# Side-chain requirements for a minibinder against an Aha1-like domain

A tyrosine on a β-strand marks the site studied here, and two helices of the starting binder rest against it. It belongs to the target, an Activator of Hsp90 ATPase homologue 1/2-like C-terminal domain-containing protein from Bacteroidota. All structures and effects described here come from computation, not experiment.

Target sequence: MEAVSFFPKLCTNTSAMTIEKTIEINTAPAKVWRVFTDPAVTKEMGGEYVSGWEPGSSFGWKGPDGNMYSNGVILELIPEQLLKHSLLEVQDPEILLSVITYQLIPHQDATLLAAKEELNYEVTEEQLRDAIEGWEIALRAVKDLAEKI

Starting minibinder, 85 residues: MEEEEAEAIIRLIEEALEEVEDDPSKYSILKALKKALDAIKSNPDRKFLDRYYAYLAFLILQIAHSKNPKIQEVKRAILRFLKKQ

Co-folded model of the target and the binder:
Amino acid sequence: MEAVSFFPKLCTNTSAMTIEKTIEINTAPAKVWRVFTDPAVTKEMGGEYVSGWEPGSSFGWKGPDGNMYSNGVILELIPEQLLKHSLLEVQDPEILLSVITYQLIPHQDATLLAAKEELNYEVTEEQLRDAIEGWEIALRAVKDLAEKI
Amino acid sequence: MEEEEAEAIIRLIEEALEEVEDDPSKYSILKALKKALDAIKSNPDRKFLDRYYAYLAFLILQIAHSKNPKIQEVKRAILRFLKKQ
């Protein structure tokens, strides 16, 4: 062993934390896309995304009280295929929290929805497990809604 | 009991609200969480519960980065609640 074996397998490399989860949704990509983009669908979740729907435009969730609950910028958009956006600290938009990517991949008569979040802040292992679980639950919620419209 | 669990989470949210009065976005999100749980608790029809669960899940993502221990406690309680549904 070289005298340089001071790299614990888990201990210090948290700056590259990425969460990736995929779910199969038994409907077409167009319907899955509406869960993100169609206010008639999103209002049943208590709000809507407000955006110019093009790269460089703002992207955020507006709640039922009219307040913006999140802040971000669209980085890449291909209708019914790809939504990539930043998540910014609402009180300080210069702070990047994460980059989120949704991909909709047709798979027979279904859609594979792949979500990725690249974290730009440090998390503990417990916080990472919580975040993974949160994504699993959120994707199942998207699946359930998309399959009912 | 879902109603009892929702009420317990609402009390945790009320505690967290006292700590974030000077953070408008977190305050608004916590109030939205409370309102959704109130609606779940008093929903005898149970037909639209999946919308409220989806809403809770999306709101939790918005506070996942918070370092406030009360907000983290609320987040974990809601995650446990949603897993049971």

Binder helix 2 lies against target Y69, V90 and Q91. Helix 3 runs past target M45, W135 and I137, and helix 4 faces target D130 and E133. Each step makes substitutions in the parent, the best design up to that point.

## 1. A64S

Binder A64, in the loop after helix 3, only grazes target Y121. In the A64S variant, predicted recognition of the target is improved over the starting design. Serine makes the same marginal contact, and binder R76 stops packing against target D130. A small polar residue may suit this loop, but the contacts do not explain the gain. This variant becomes the parent.

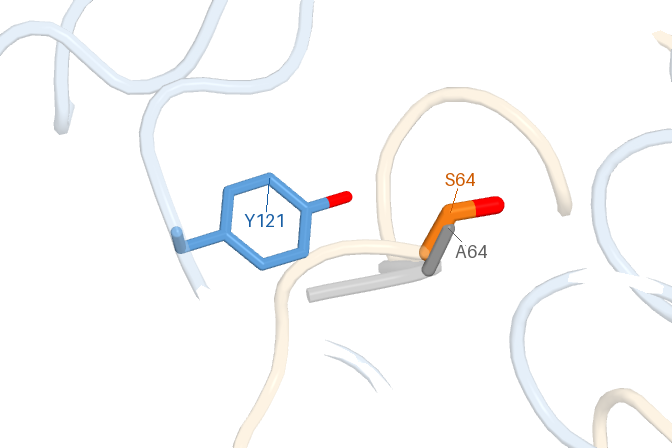
A64S beside target Y121, with the old side chain in gray, the new one in orange and target residues in blue. The close-ups each come from a single predicted structure, whose polar contacts are dashed; the text follows the consensus of the predictions, so the two can differ.

## 2. Q62K, H65R and L79A

Binder Q62 lightly touches target S70 and L87, H65 packs against target L97 and Y121, and L79 rests on target D130. In simulations, the variant is predicted to bind far less favorably than the parent. No reliable pose emerges. Two added positive charges near nonpolar target residues may be responsible, as may the loss of leucine's bulk; this step cannot separate them.

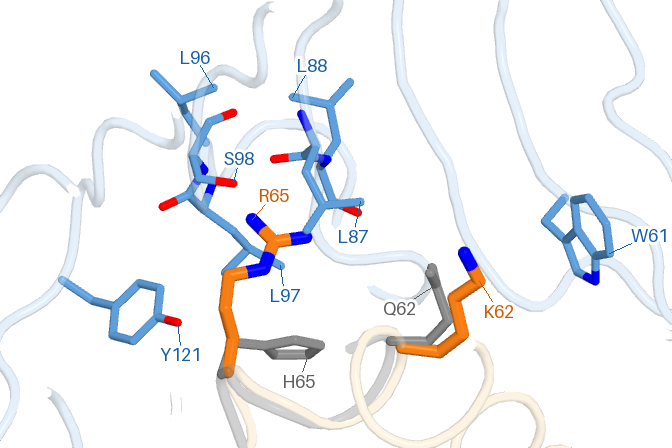
H65R and Q62K laid onto the parent's pose, near target W61, L87, L97 and Y121.

## 3. R76W

Binder R76, on helix 4, forms salt bridges with target E126 and D130. With R76W, predicted binding is sharply down from the parent. Tryptophan settles against target Q127 and A131, and binder K83 loses its salt bridge to target E133. Binder S28 and Q62 gain contacts, but these apparently cannot make up for removing a positive charge from an acidic surface.

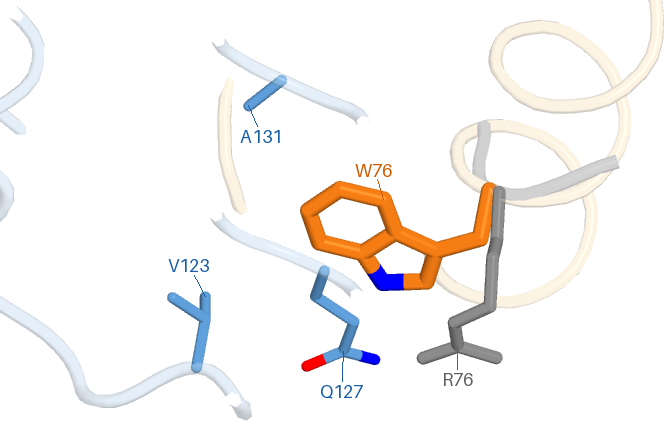
R76W near target V123, Q127 and A131, with the old binder laid onto the new pose.

## 4. S25M, L61M and H65V

Binder S25 contacts target V90, L61 packs against target W135 and A138, and H65 lies on target L97 and Y121. Predicted recognition is much poorer than in the parent. The complex cannot be modelled with confidence. Valine lacks histidine's reach and polar ring, and either methionine could crowd its neighbours, so the cause remains open.

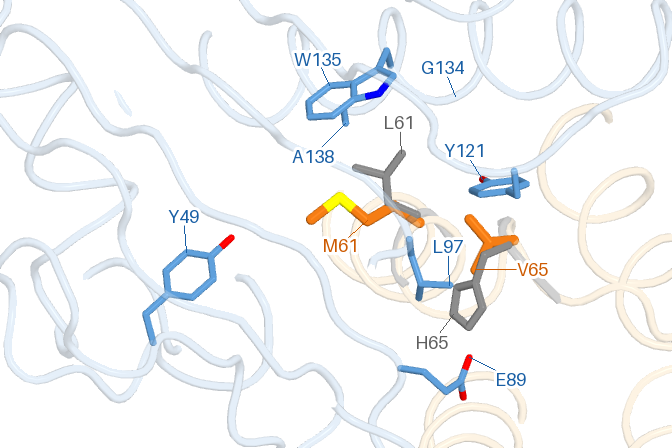
H65V and L61M laid onto the parent's pose, near target L97, Y121, W135 and A138.

## 5. I29V, Y55D and L61V

Binder I29 rests on target Y69, Y55 on target M45 and G46, and L61 on target W135 and A138. The modelled variant binds less favorably than the parent. V29 keeps its contact, while D55 trades packing for a hydrogen bond to the target G46 backbone. V61 no longer reaches target W135 and merely brushes G134 and A138. Lost packing at binder positions 55 and 61 is a plausible cause, though neither is isolated.

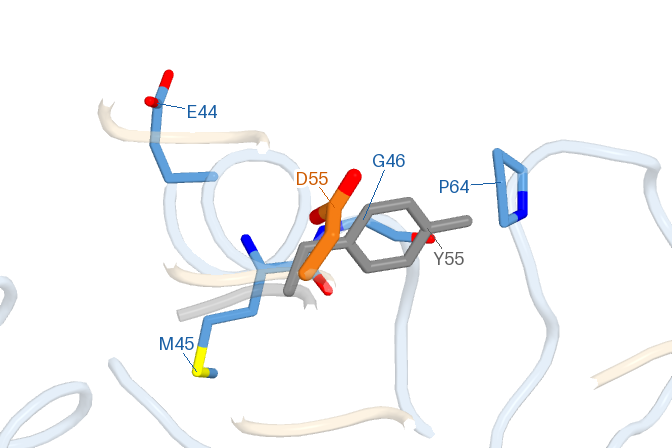
Y55D beside target E44, M45, G46 and P64.

## 6. Y55I, A57I and S64N

Binder Y55 covers target M45 and G46, A57 sits against target I137, and S64 skims target Y121. Computed binding falls far below that of the parent. No dependable pose is found. Isoleucine may be too bulky where alanine already meets the target, but the other two substitutions could also contribute.

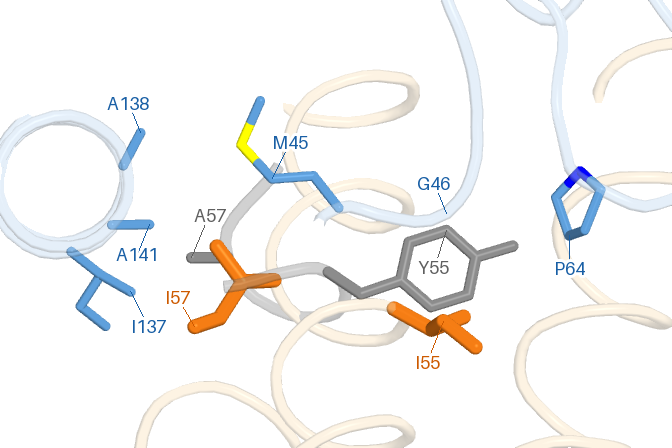
Y55I and A57I near target M45, G46, I137 and A141.

## 7. H65R

Here binder H65, which packs against target L97 and Y121, is replaced on its own. Predicted recognition in the H65R variant is far poorer than in the parent. The model yields no trustworthy pose, so this substitution alone could account for step 2. The site probably suits a compact polar ring, which neither the long, charged arginine nor the valine of step 4 provides.

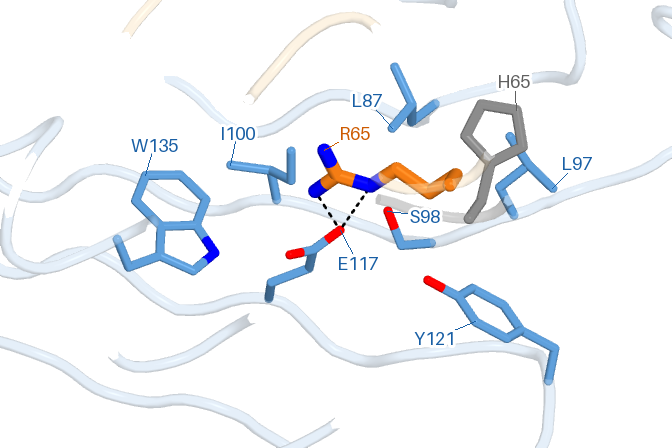
H65R among target L87, L97, E117, Y121 and W135.

## 8. F58I

Binder F58, on helix 3, packs against target Y49 and W61. In simulations, F58I is predicted to bind about as favorably as the parent. Isoleucine keeps only the contact with target W61. Elsewhere, binder S28 loses its contacts with target N67 and Y69, while binder K35 gains a salt bridge to target D65. An aliphatic side chain seems adequate here, but the parent is retained.

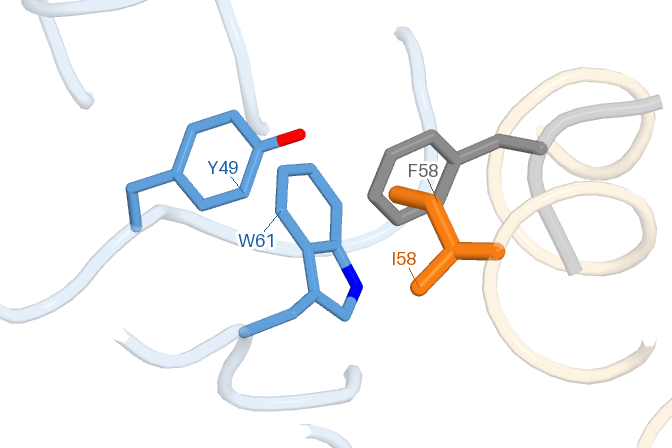
F58I beside target Y49 and W61.

## 9. D23P, A54V and L61Y

Binder D23 touches target Q91 and lies near the like charge of target E89. Binder A54 grazes target M45 and A141, and L61 packs against target W135 and A138. Predicted binding is steeply down from the parent. The variant has no convincing pose. Tyrosine may overfill leucine's space, or proline may distort the loop before helix 2; valine's part is equally unresolved.

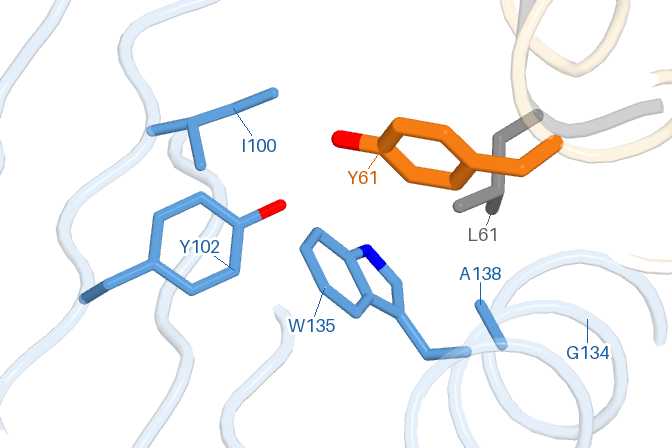
L61Y near target I100, Y102, W135 and A138.

## 10. D23E, S28N and R51H

Binder D23 rests on target Q91, S28 hydrogen-bonds to target N67 and packs against Y69, and R51 forms a salt bridge with target E44. Modelled recognition is much poorer than in the parent. E23 hardly reaches target Q91. N28 and H51 still pack against their partners, but the hydrogen bond and salt bridge are gone. These losses may add up, though no single substitution can be blamed.

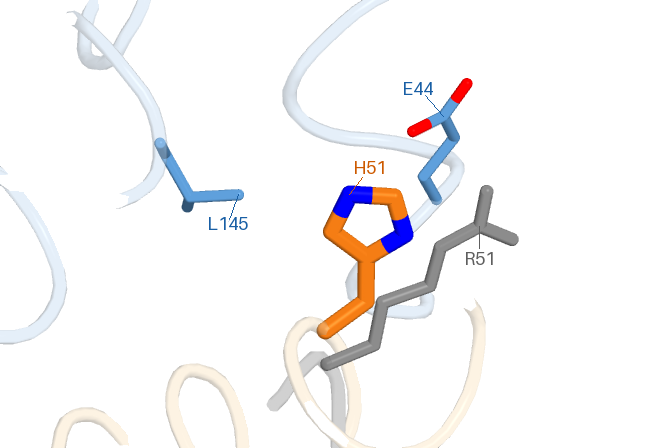
R51H near target E44 and L145.

## 11. A54E, Y55Q and L59I

On binder helix 3, A54 lightly contacts target M45 and A141, Y55 packs against target M45 and G46, and L59 against target Y69. The variant is computed to bind about as favorably as the parent. Q55 preserves tyrosine's contacts, whereas E54 approaches the like charge of target D144 and I59 loses steady contact. Binder F58 shifts from target W61 towards A141 and V142. Gains and losses may cancel, and the parent stands.

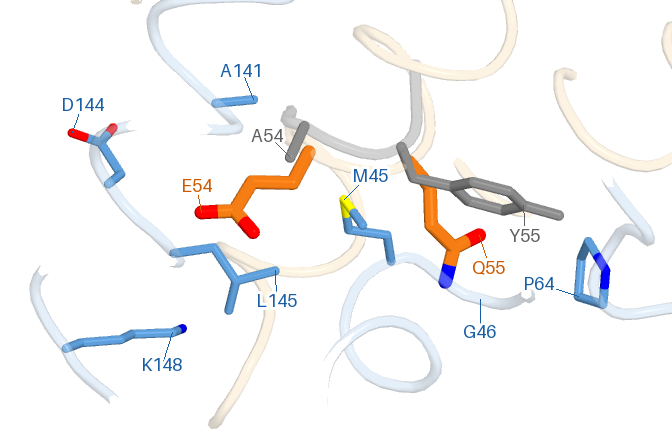
Y55Q and A54E near target M45, G46, A141 and D144.

## 12. K83Y

Binder K83, on helix 4, packs against target E133 and forms a salt bridge with it. With K83Y, expected binding is far below that of the parent. Tyrosine packs against target E133 and I137 and hydrogen-bonds to E136, yet cannot pair charges. As at binder position 76, the acidic target helix appears to prefer a cation to an aromatic ring.

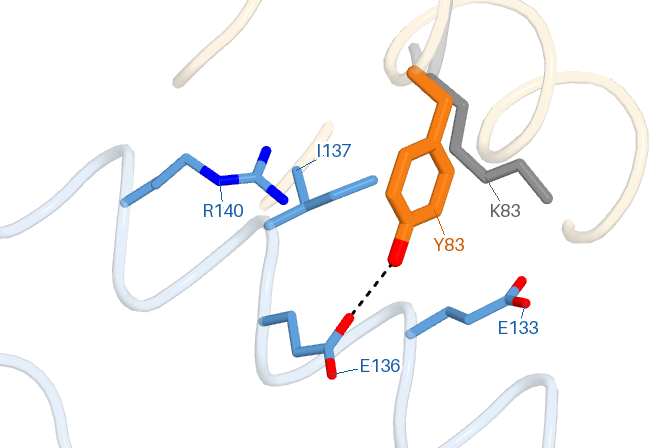
K83Y beside target E133, E136, I137 and R140.

## 13. Q62L, H65N and K83Y

Binder Q62 brushes target S70 and L87, H65 lies against target L97 and Y121, and K83 pairs with target E133. Predicted recognition is far poorer than in the parent. The binder adopts a different pose, with L62 on target A141 and D144, N65 just touching target K148, and Y83 among target M45, W61 and Y69. Removing the histidine and lysine together probably leaves too little to hold the original orientation.

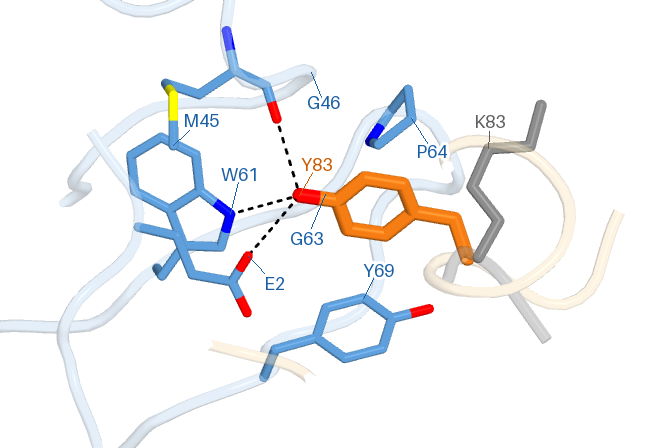
K83Y near target M45, W61, P64 and Y69, with the old binder laid onto the new pose.

## 14. Y55Q

Binder Y55, which rests on target M45 and G46, now changes alone. In simulations, the Y55Q variant is predicted to bind more favorably than the parent. Glutamine keeps both contacts. Binder S28 gains a hydrogen bond to target D65, binder H65 gains one to target Y121, and binder D23 is no longer close to target E89.

A slimmer side chain may let the binder seat better, provided it is long and neutral enough to keep the packing that aspartate lost in step 5. The same benefit may have been masked in step 11. This variant becomes the parent.

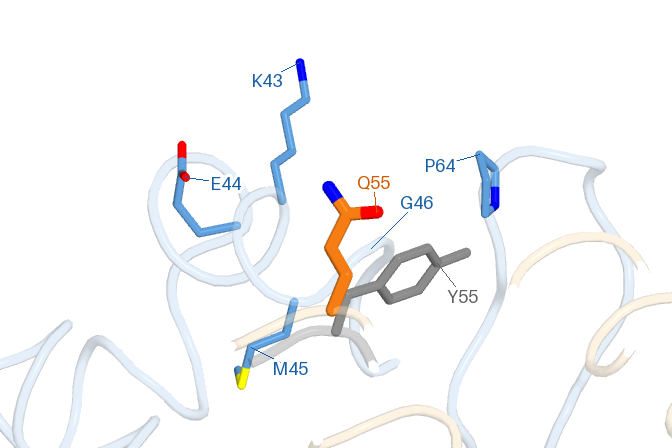
Y55Q beside target E44, M45, G46 and P64.

## 15. F58L

In the current parent, binder F58 packs against target M45, Y49 and W61. With F58L, predicted binding is essentially unchanged. Leucine retains only target M45, and binder H65 loses its packing on target L87 and its hydrogen bonds to target E117 and Y121. The contacts do not explain why this costs so little, although step 8 also suggests tolerance of aliphatic residues. Phenylalanine stays.

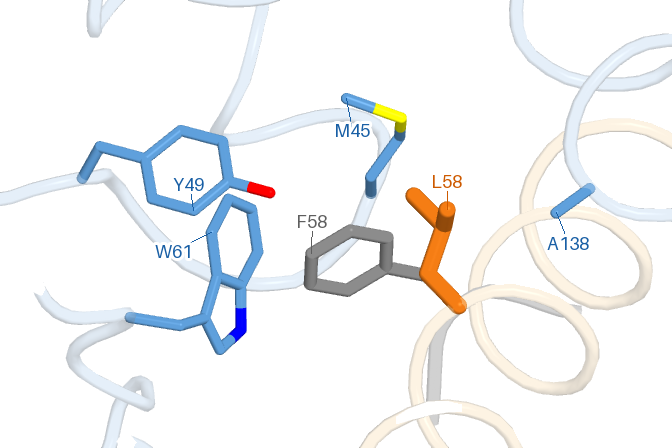
F58L near target M45, Y49, W61 and A138.

## 16. L33M, R51K and K67Q

None of binder L33, R51 and K67 makes steady contact with the target in this parent. Predicted recognition in the variant is improved over the parent. Q67 hydrogen-bonds to target Q127, K51 lightly touches target E44, and M33 remains out of contact. Binder Q62 also gains a hydrogen bond to target S70. The added polar contacts may explain the gain, but it belongs to the three substitutions jointly, and all are carried forward.

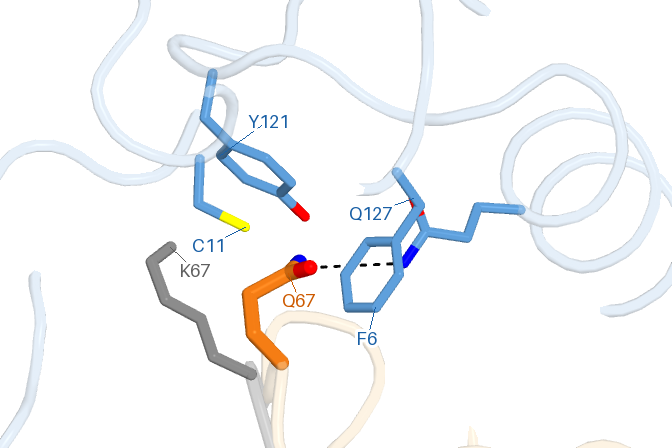
K67Q near target F6, C11, Y121 and Q127.

## 17. A36I

Binder A36, on helix 2, has no steady target contact. The modelled A36I variant binds about as favorably as the parent. Isoleucine likewise stays clear of the target, which probably explains the lack of effect. A few contacts shift elsewhere, including the loss of the hydrogen bond from binder S28 to target D65. The substitution is not kept.

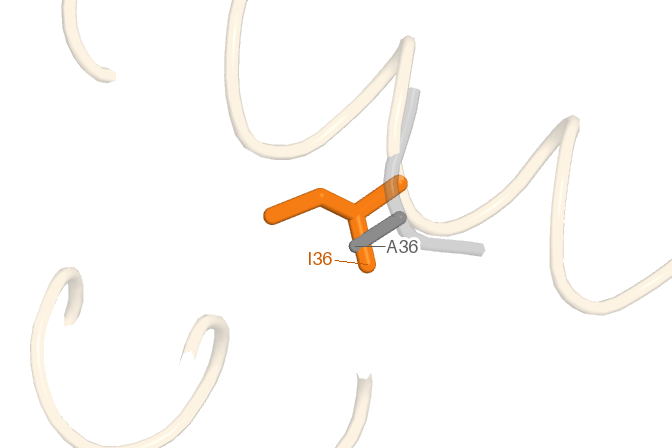
A36I, with no target residue close enough to be drawn.

## What the target asks of a binder

The best design is that of step 16, carrying L33M, R51K, Y55Q, A64S and K67Q. Its interface is modelled with confidence, and its predicted binding is far better than that of the starting design.

Final sequence: MEEEEAEAIIRLIEEALEEVEDDPSKYSILKAMKKALDAIKSNPDRKFLDKYYAQLAFLILQISHSQNPKIQEVKRAILRFLKKQ

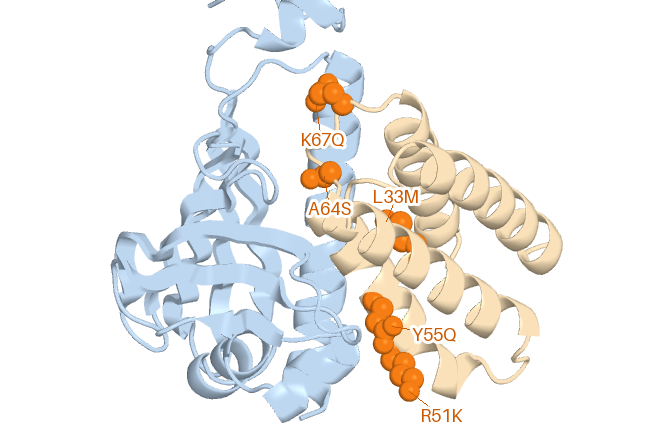
The final complex, with the target in pale blue, the binder in pale orange and side chains that differ from the start as orange spheres.

Single substitutions give the firmest guidance. The predictions favor histidine at binder position 65, where it packs against target L87, L97 and Y121 and hydrogen-bonds to E117 and Y121. They favor positive charges at binder 76 and 83, opposite target E126, D130 and E133. Glutamine is preferred to tyrosine at binder 55, over target M45 and G46, and serine to alanine at 64. Binder 58 accepts phenylalanine, isoleucine or leucine.

Combined substitutions lend weaker support to leucine at binder 61, against target W135 and A138, and to alanine at 57, against target I137. The same holds for hydrogen-bonding side chains at binder 28, 62 and 67. In the final model, binder S28, I29, L59 and Q62 together surround target Y69.

The predictions argue most clearly against arginine at binder 65 and against aromatic replacements for the cations at 76 and 83, even when those rings find new contacts.